# Nanobody swaps against a DUF3850 domain

A leucine at the start of a strand, just past a pair of loop tyrosines, was the landmark of this site on the DUF3850 domain-containing protein from Parvicella tangerina. The binder was a 121-residue nanobody. All structures and binding effects here were computed, and only experiments could confirm them.

Target sequence: MAINKLILISTLVLLYSAYFTQNKSCRIECSSFREGRFVVNRGLENEIIIARSKLYQKDISEEGSELYKIIKVDSCDCYYEMILNSTNNSNSEEKFNEEILVGRIIRIEESYYVMRMSYKSNEDYYLDVEVHRIE

Starting nanobody: QVQLVESGGGSVQAGGSLRLSCAASGVTISSNNLGWFRQAPGKQREFVAAILPNDDKTYYADSVKGRFTITRDNAKNTMYLQMDSLKPEDTAVYYCNAFHLLRLRPNPKYWGQGTQVTVSS

This is the structural model for those sequences.
């Protein structure tokens, strides 16, 4: 009986701690897009399939693929810092690019989200990209 | 195979105007992110302007914002750069290229010969 109460209390404390952590002042909650498969420019020549996992994002197009290591995610899962880990795209100039690529989810719609892409060294230069879930 | 051919460069006095053309083959400009880049003597190639598919959303380097206008003609598969209020510091070889949206980088395989723009004071 005493052990069961301790387990229950510990579980409730862990749940409350997770709850309070989740209640940071997030303008947008992006956790449903943290992992999965997505598409940019669906049906166009430059279509890009995105496979995002906890540690990596793989971008796949007709030109090949790039694997990014996710090195930072904010508490709302809306801000990502990534570095190029490998590529099989022979057209890429990037061999050992250490520039940090930044993705910000700035808006969520019913069937897609808008990610603002930039480099950390110059976030004033960016492109906004519509990203659609496919899984 | 993708081929991008720049034209329309020349010599002009400061304050003048030029219009550059980028004729594309092997790639459809209406479904690709395209951009203009330039390289001045002794400098790295730098971004000038980009135009995205669909809504024709445009982006400009701060140094050219308000003076340059990027457009495209899908029927001719051609992109343009209208350059107004030219300054001597705009002197460079201008290139067009496809712009990878998620990497934010031009495709290194598609660089052409470029077109020279010279602006004298």
């Amino acid at each position: 009986m005493a052990i069961n109460k301790l387990i229950l209390i510990s579980t409730l404390v862990l749940l409350y701690s997770a709850y309070f952590t989740q209640n940071k002042s997030c303008r947008i909650e992006c956790s449903s897009f943290r992992e999965g498969r997505f598409v940019v420019n669906r049906g166009l020549e430059n279509e890009i399939i995105i496979a995002r996992s906890k540690l990596y994002q793989k971008d796949i197009s007709e030109e090949g693929s790039e694997l990014y290591k996710i090195i930072k995610v904010d508490s709302c899962d809306c801000y990502y810092e990534m570095i190029l880990n490998s590529t099989n795209n022979s057209n890429s100039e990037e061999k050992f690019n250490e520039e940090i690529l930044v993705g910000r989810i700035i808006r969520i719609e019913e069937s897609y989200y808008v990610m603002r892409m930039s480099y950390k060294s110059n976030e004033d230069y960016y492109l906004d990209v519509e990203v659609h879930r496919i899984e | 195979q993708v081929q991008l051919v720049e034209s329309g460069g020349g010599s002009v006095q400061a304050g003048g105007s030029l219009r550059l053309s980028c004729a594309a083959s092997g790639v459809t400009i209406s479904s690709n992110n395209l951009g203009w880049f330039r390289q001045a003597p002794g400098k790295q190639r730098e971004f000038v302007a980009a135009i995205l598919p669909n809504d024709d959303k445009t982006y400009y380097a701060d140094s050219v914002k308000g003076r340059f206008t990027i457009t495209r003609d899908n029927a001719k598969n051609t992109m343009y750069l209208q350059m107004d209020s030219l300054k001597p510091e705009d002197t460079a070889v201008y290139y067009c290229n496809a712009f990878h949206l998620l990497r934010l980088r031009p495709n290194p395989k598609y660089w052409g010969q470029g077109t020279q723009v010279t602006v004298s004071s």

Numbering runs sequentially along each chain, with no antibody scheme applied. That leucine, target L127, began in contact with the binder's Y59, F99, L101 and L104. CDR3 also covered neighbouring hydrophobic residues and reached several glutamates, while CDR1 hydrogen-bonded to target E45 and N46. Each candidate was compared with the parent, the best design up to that point.

## S31G+N32D

The S31G+N32D variant was predicted to bind less tightly than the parent. In CDR1, S31 and N32 had both hydrogen-bonded to target E45, and the S31 backbone to N46. The candidate had no reliable pose. Glycine removes a hydroxyl and aspartate puts a negative charge near a glutamate, so either could have hurt.

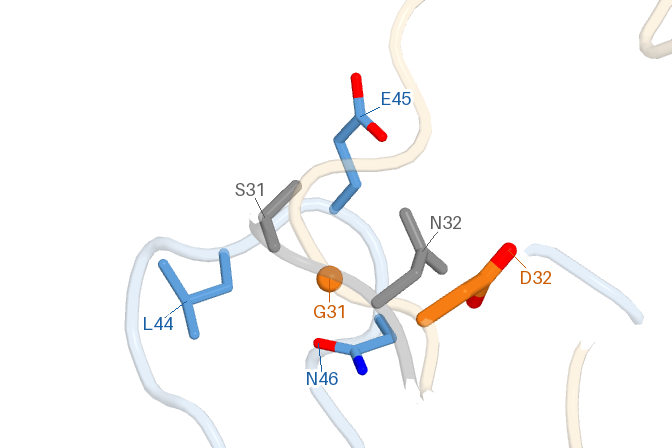
S31G+N32D overlaid on the parent's pose near target L44, E45 and N46, with old side chains gray, new ones orange and target residues blue. In every panel, a dashed line is a polar contact in that particular model; the text goes by what most predictions agree on, which may be fewer bonds.

## K57R

The predicted effect of K57R on binding was a reduction. K57, in CDR2, had made no consistent target contact, and the arginine variant could not be placed with confidence. The swap kept the charge, and the contacts did not explain the loss.

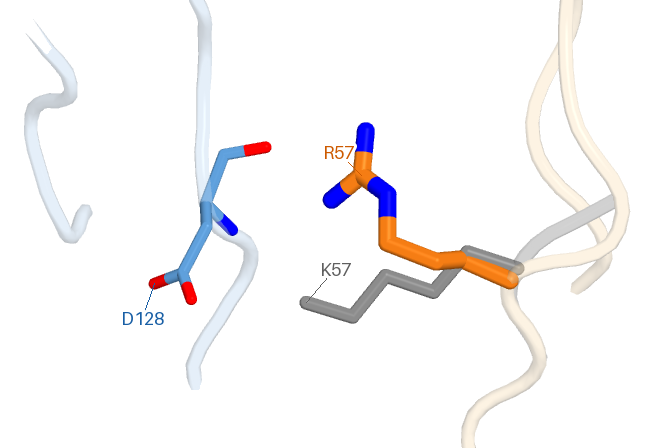
K57R overlaid on the parent's pose near target D128.

## L101F

For L101F, computed affinity fell below the parent's. The binder's L101, in CDR3, had rested against target L127 and V129, whereas phenylalanine gave no dependable pose. A rigid ring may have been too bulky for this aliphatic patch.

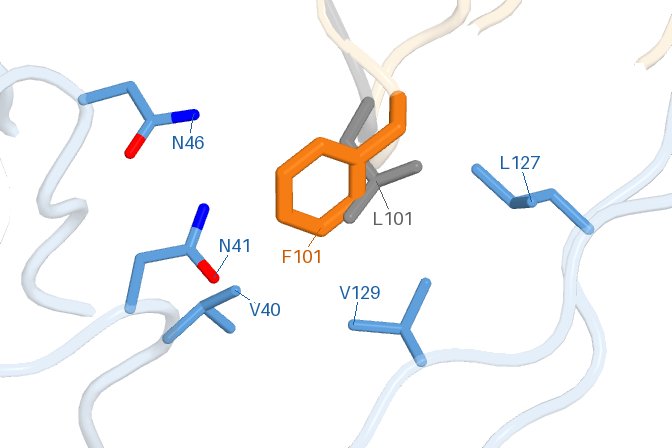
L101F with target V40, N41, N46, L127 and V129.

## S31G+L104N

With S31G+L104N in place, the binder underperformed the parent in prediction. CDR3's L104 had lain against target M117, S118 and L127, and CDR1's S31 had bonded to E45 and N46. No convincing pose emerged. A polar amide is a poor substitute for leucine on a greasy surface, although S31G could also have been responsible.

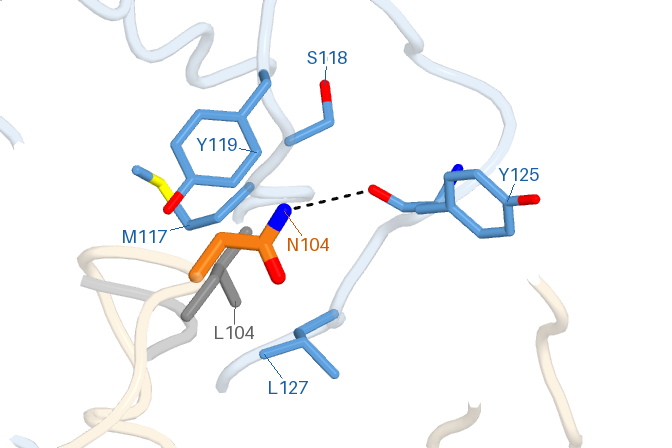
L104N with target M117, S118, Y119, Y125 and L127.

## P53V

Introduced into the parent, P53V produced a large predicted gain in binding and was carried forward. P53, in CDR2, had lacked any stable contact, and valine only grazed target L127, but the pose shifted. Binder L52 now packed against target Y125 and L127, and K57 hydrogen-bonded to Y126. Binder N32 lost its bond to target E45, and Y59 left L127 and D128. Removing proline's backbone constraint may have let CDR2 settle differently.

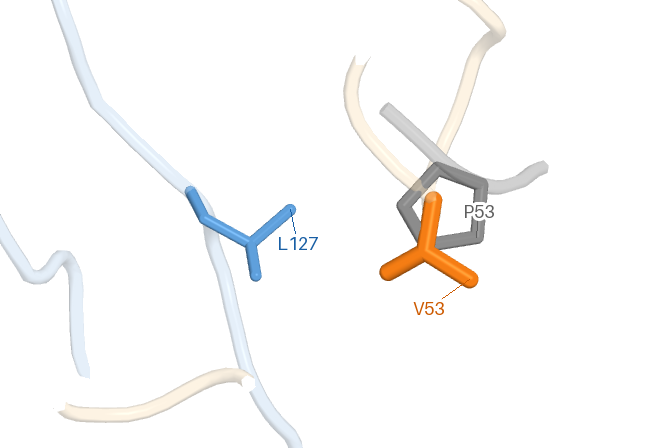
P53V near target L127, with the old binder overlaid on the new pose.

## Y59Q

The Y59Q complex was modelled as much weaker than the parent's. Since the shift, CDR2's Y59 had leaned on target D124 and Y125. Glutamine left the pose uncertain, perhaps because it can hydrogen-bond but offers no broad ring for packing.

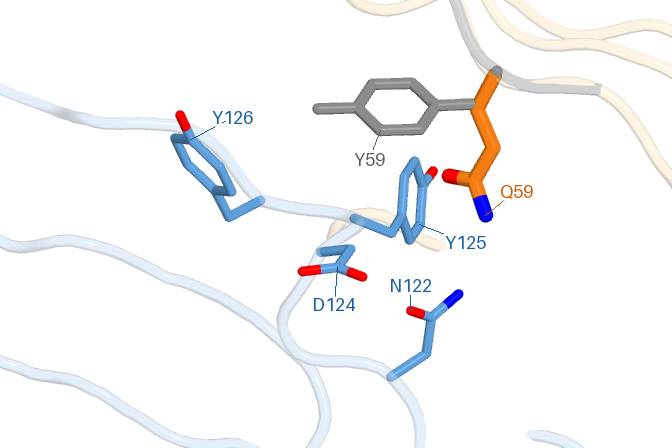
Y59Q overlaid on the parent's pose near target N122, D124, Y125 and Y126.

## F99L

Judged against the parent, F99L was a predicted improvement, and it was kept. At this CDR3 position, both side chains merely brushed target Y125. Elsewhere, binder N32 gained hydrogen bonds to target E45 and N46, and L104 reached Y126. The binder's H100, L102 and L104 lost packing on target I48, I50 and M117, respectively. The smaller residue probably acted indirectly, by letting the loops readjust.

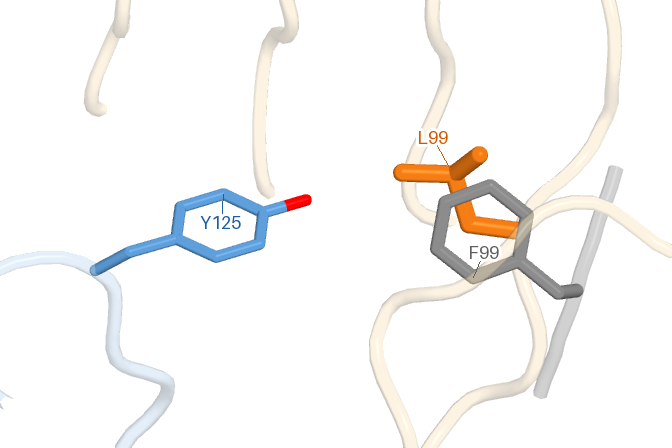
F99L beside target Y125.

## Y59K+R105F

Y59K+R105F sharply lowered predicted affinity. CDR2's Y59 had packed against target Y125 and hydrogen-bonded to the backbone of D124 and Y126. CDR3's R105 had formed a salt bridge with target E99 and lain against Y119. The candidate found no trustworthy pose. It lacked both the tyrosine and the charge facing E99, and their costs could not be separated.

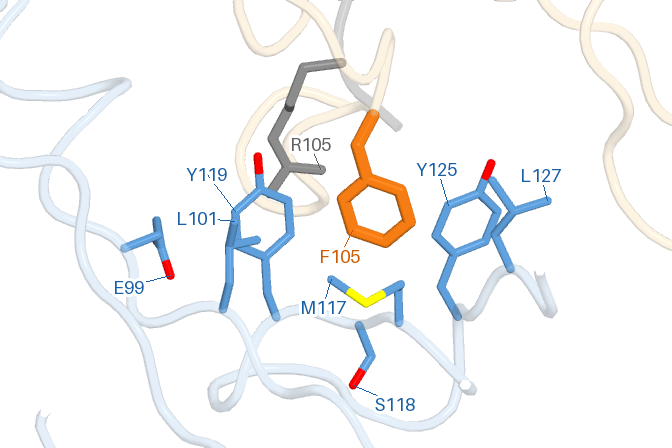
R105F with target E99, L101, M117, S118, Y119, Y125 and L127.

## S31T+K109Q

Carrying S31T+K109Q, the binder was predicted to outperform the parent, and it replaced it. In CDR1, T31 retained serine's backbone bond to target N46 and added packing against L44, plausibly through its extra methyl. In CDR3, K109 had packed against target N91, while glutamine only skimmed E63 and N91. Neither swap was tried alone.

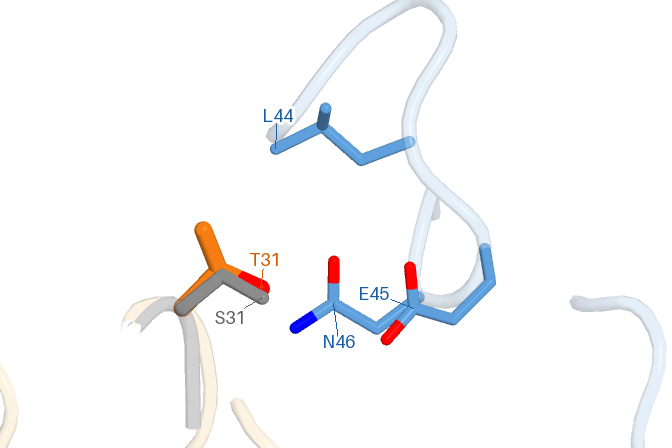
S31T with target L44, E45 and N46.

## L99K+Y110S

Adding L99K+Y110S to the parent caused a large loss in computed binding. Both lie in CDR3. K99 turned a faint contact with target Y125 into a hydrogen bond, but S110 lost tyrosine's bond to E63, probably for lack of reach. Binder R103 gained packing on target E66, while V53 left L127 and L104 lost its backbone bond to Y125. The new contacts apparently did not make up for those lost.

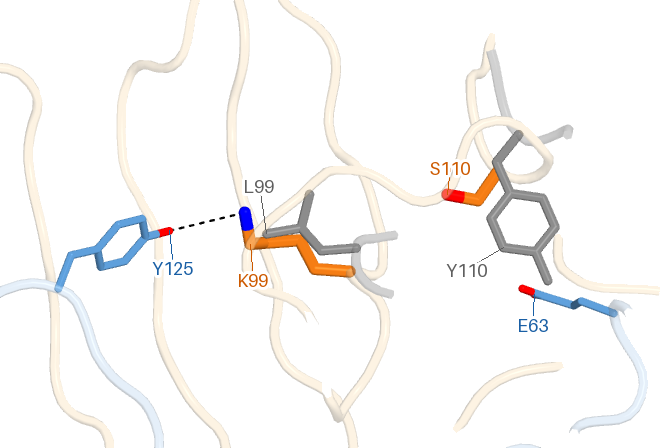
L99K+Y110S with target E63 and Y125.

## H100S+N107Y

The H100S+N107Y variant was expected to bind far less tightly than the parent. In CDR3, H100 had lightly touched target I48 and E66, and N107 had hydrogen-bonded to E63. The new pose was unresolved. Tyrosine may have been too long to reproduce asparagine's bond, or serine too small to support the loop.

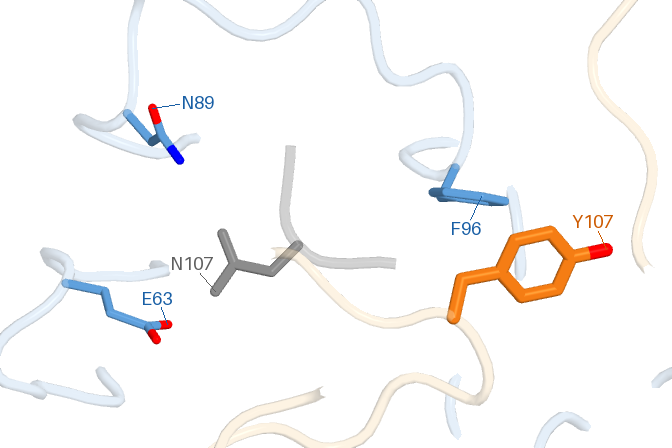
N107Y overlaid on the parent's pose near target E63, N89 and F96.

## Y59F+R103T

The computed effect of Y59F+R103T was a steep reduction in binding. In CDR2, F59 packed along target D124 to Y126 but had no hydroxyl to bond with the D124 backbone. In CDR3, T103 kept the backbone bond to target Y119 and touched target L101, but gave up arginine's salt bridge with E94 and packing on Y68. Binder L52, V53 and L101 also lost packing on target Y125 or L127. Either missing polar anchor might have loosened the fit.

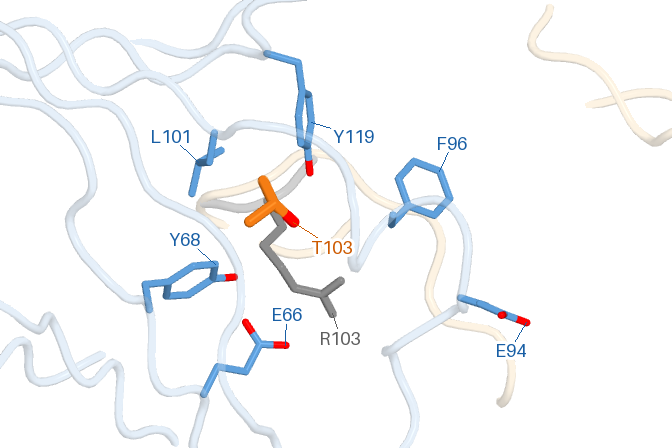
R103T with target E66, Y68, E94, F96, L101 and Y119.

## N54M+L104F

For N54M+L104F, predicted affinity roughly matched the parent's, so the parent stayed. CDR2's N54 had packed against target L127, whereas methionine reached V114, D128, V129 and E130. In CDR3, F104 held target Y125 and L127 but lost leucine's Y126 contact and backbone bond to Y125. Binder L52 and V53 lost packing as F47 and L101 gained some. The larger side chains seemed to redistribute contact without net benefit.

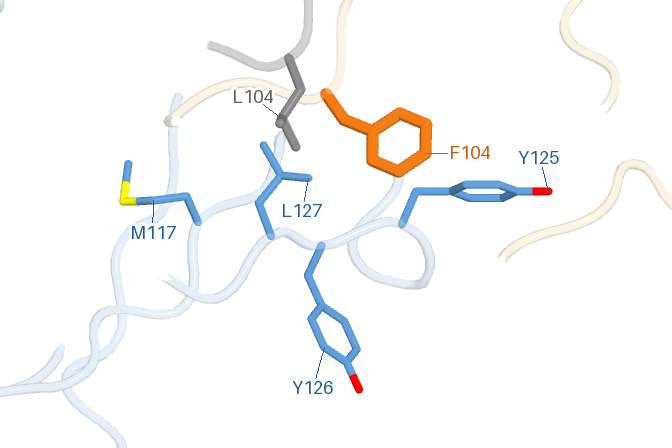
L104F with target M117, Y125, Y126 and L127.

## R103K+L104M

With R103K+L104M, the binder surpassed the parent in predicted binding and became the new parent. In CDR3, K103 exchanged arginine's contacts with target E94 and Y68 for packing and a salt bridge at E66, keeping the backbone bond to Y119. M104 preserved leucine's contacts with target Y125 to L127 and added M117, although binder L101 left L127. Flexible methionine may have suited this uneven surface, but the gain belonged to the pair.

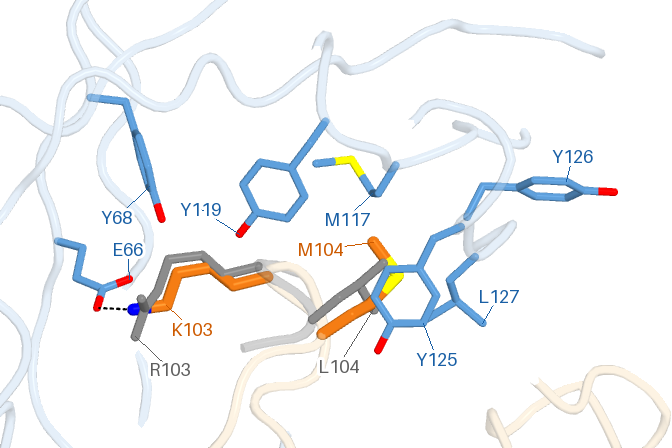
R103K+L104M with target E66, Y68, M117, Y119, Y125, Y126 and L127.

## N54Q+Y59F

Introduced into the parent, N54Q+Y59F produced a predicted loss in binding. In CDR2, N54 had only grazed target L127 and D128, while the longer glutamine packed against D128 and hydrogen-bonded to its side chain and backbone. F59 still met target Y125 but lost the bonds to the D124 and Y126 backbone. The missing hydroxyl was the likelier cause, though it was not isolated.

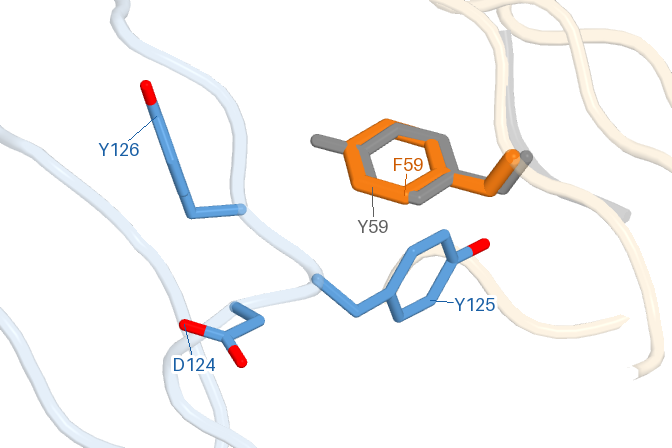
Y59F with target D124, Y125 and Y126.

## P108Q

The P108Q complex was predicted to be far weaker than the parent's. By then CDR3's P108 had no persistent target contact, yet glutamine left no well-defined pose. The contacts did not account for this; proline may have held the loop in shape.

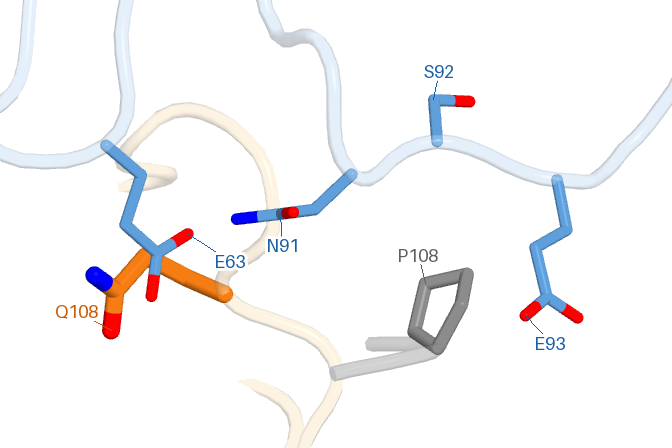
P108Q overlaid on the parent's pose near target E63, N91, S92 and E93.

## L102F

The modelled effect of L102F on binding was a large reduction. CDR3's L102 had nestled among target I48, M117 and V129. Phenylalanine kept these and added I50 and D59, but binder L52, V53 and M104 lost their packing on target Y125, L127 and M117, respectively. The ring probably overfilled the space and displaced the rest of the interface.

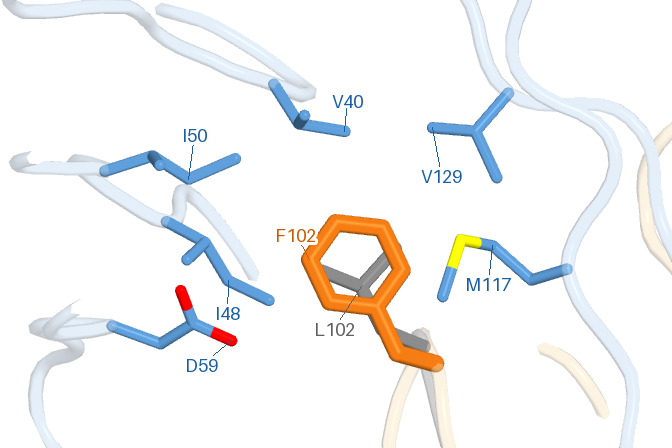
L102F with target V40, I48, I50, D59, M117 and V129.

## Y59L

With Y59L, computed affinity dropped far below the parent's. In CDR2, leucine only skimmed target Y126, losing tyrosine's packing on Y125 and its bonds to the D124 and Y126 backbone. Binder L52, V53 and K103 lost packing too, despite new contacts from T31, N54 and L101. Hydrophobicity alone did not appear sufficient here.

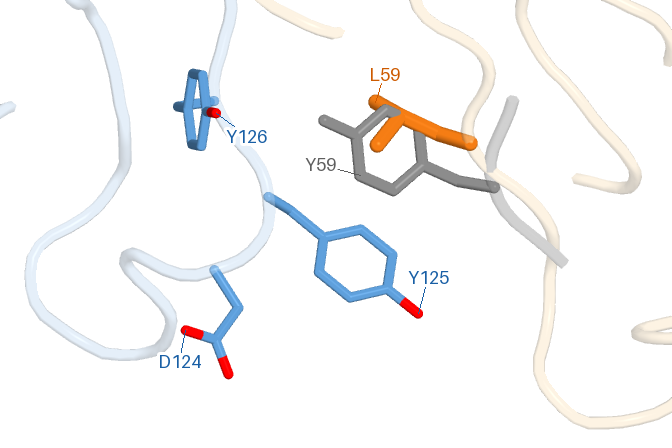
Y59L with target D124, Y125 and Y126.

## What the predictions favored

The best design came from the R103K+L104M candidate and carried S31T+P53V+F99L+R103K+L104M+K109Q. It had a confidently modelled interface and was predicted to bind far better than the starting nanobody.

Final sequence: QVQLVESGGGSVQAGGSLRLSCAASGVTISTNNLGWFRQAPGKQREFVAAILVNDDKTYYADSVKGRFTITRDNAKNTMYLQMDSLKPEDTAVYYCNALHLLKMRPNPQYWGQGTQVTVSS

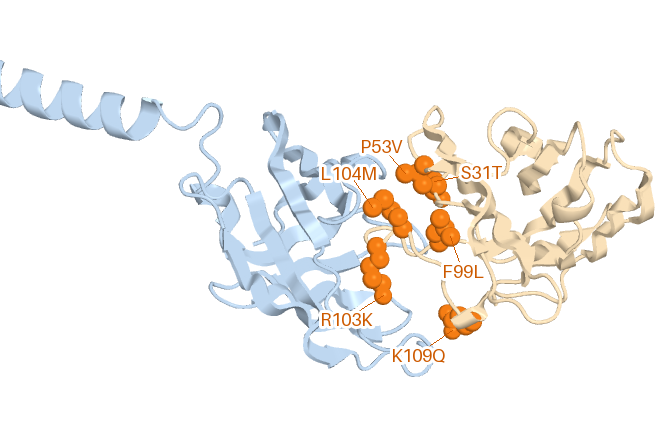
The final complex, with the target pale blue, the binder pale orange and side chains changed from the start as orange spheres.

The predictions favored aliphatic side chains over the hydrophobic centre: binder L101 and L102 on target I48, L102 also on M117 and V129, and M104, L52 and V53 around L127. The target's D124 to Y126 loop was best served by binder Y59, whose ring packed while its hydroxyl could bond to the backbone. Every candidate that replaced it fared worse.

At the acidic rim, the models favored positive charges at binder 103 and 105, facing target E66 and E99, and hydrogen-bond donors at 107 and 110 for E63. In CDR1, T31 and N32 suited target L44 to N46. These preferences rested largely on paired swaps and were less certain.

The predictions argued against phenylalanine at binder 101 or 102, arginine at 57, and stripping polar partners from the target's glutamates. Residues with little direct contact also mattered: valine was preferred to proline at binder 53, leucine to phenylalanine at 99, and proline to glutamine at 108. Extra local contacts were a poor guide when they came at the cost of packing around target Y125 and L127.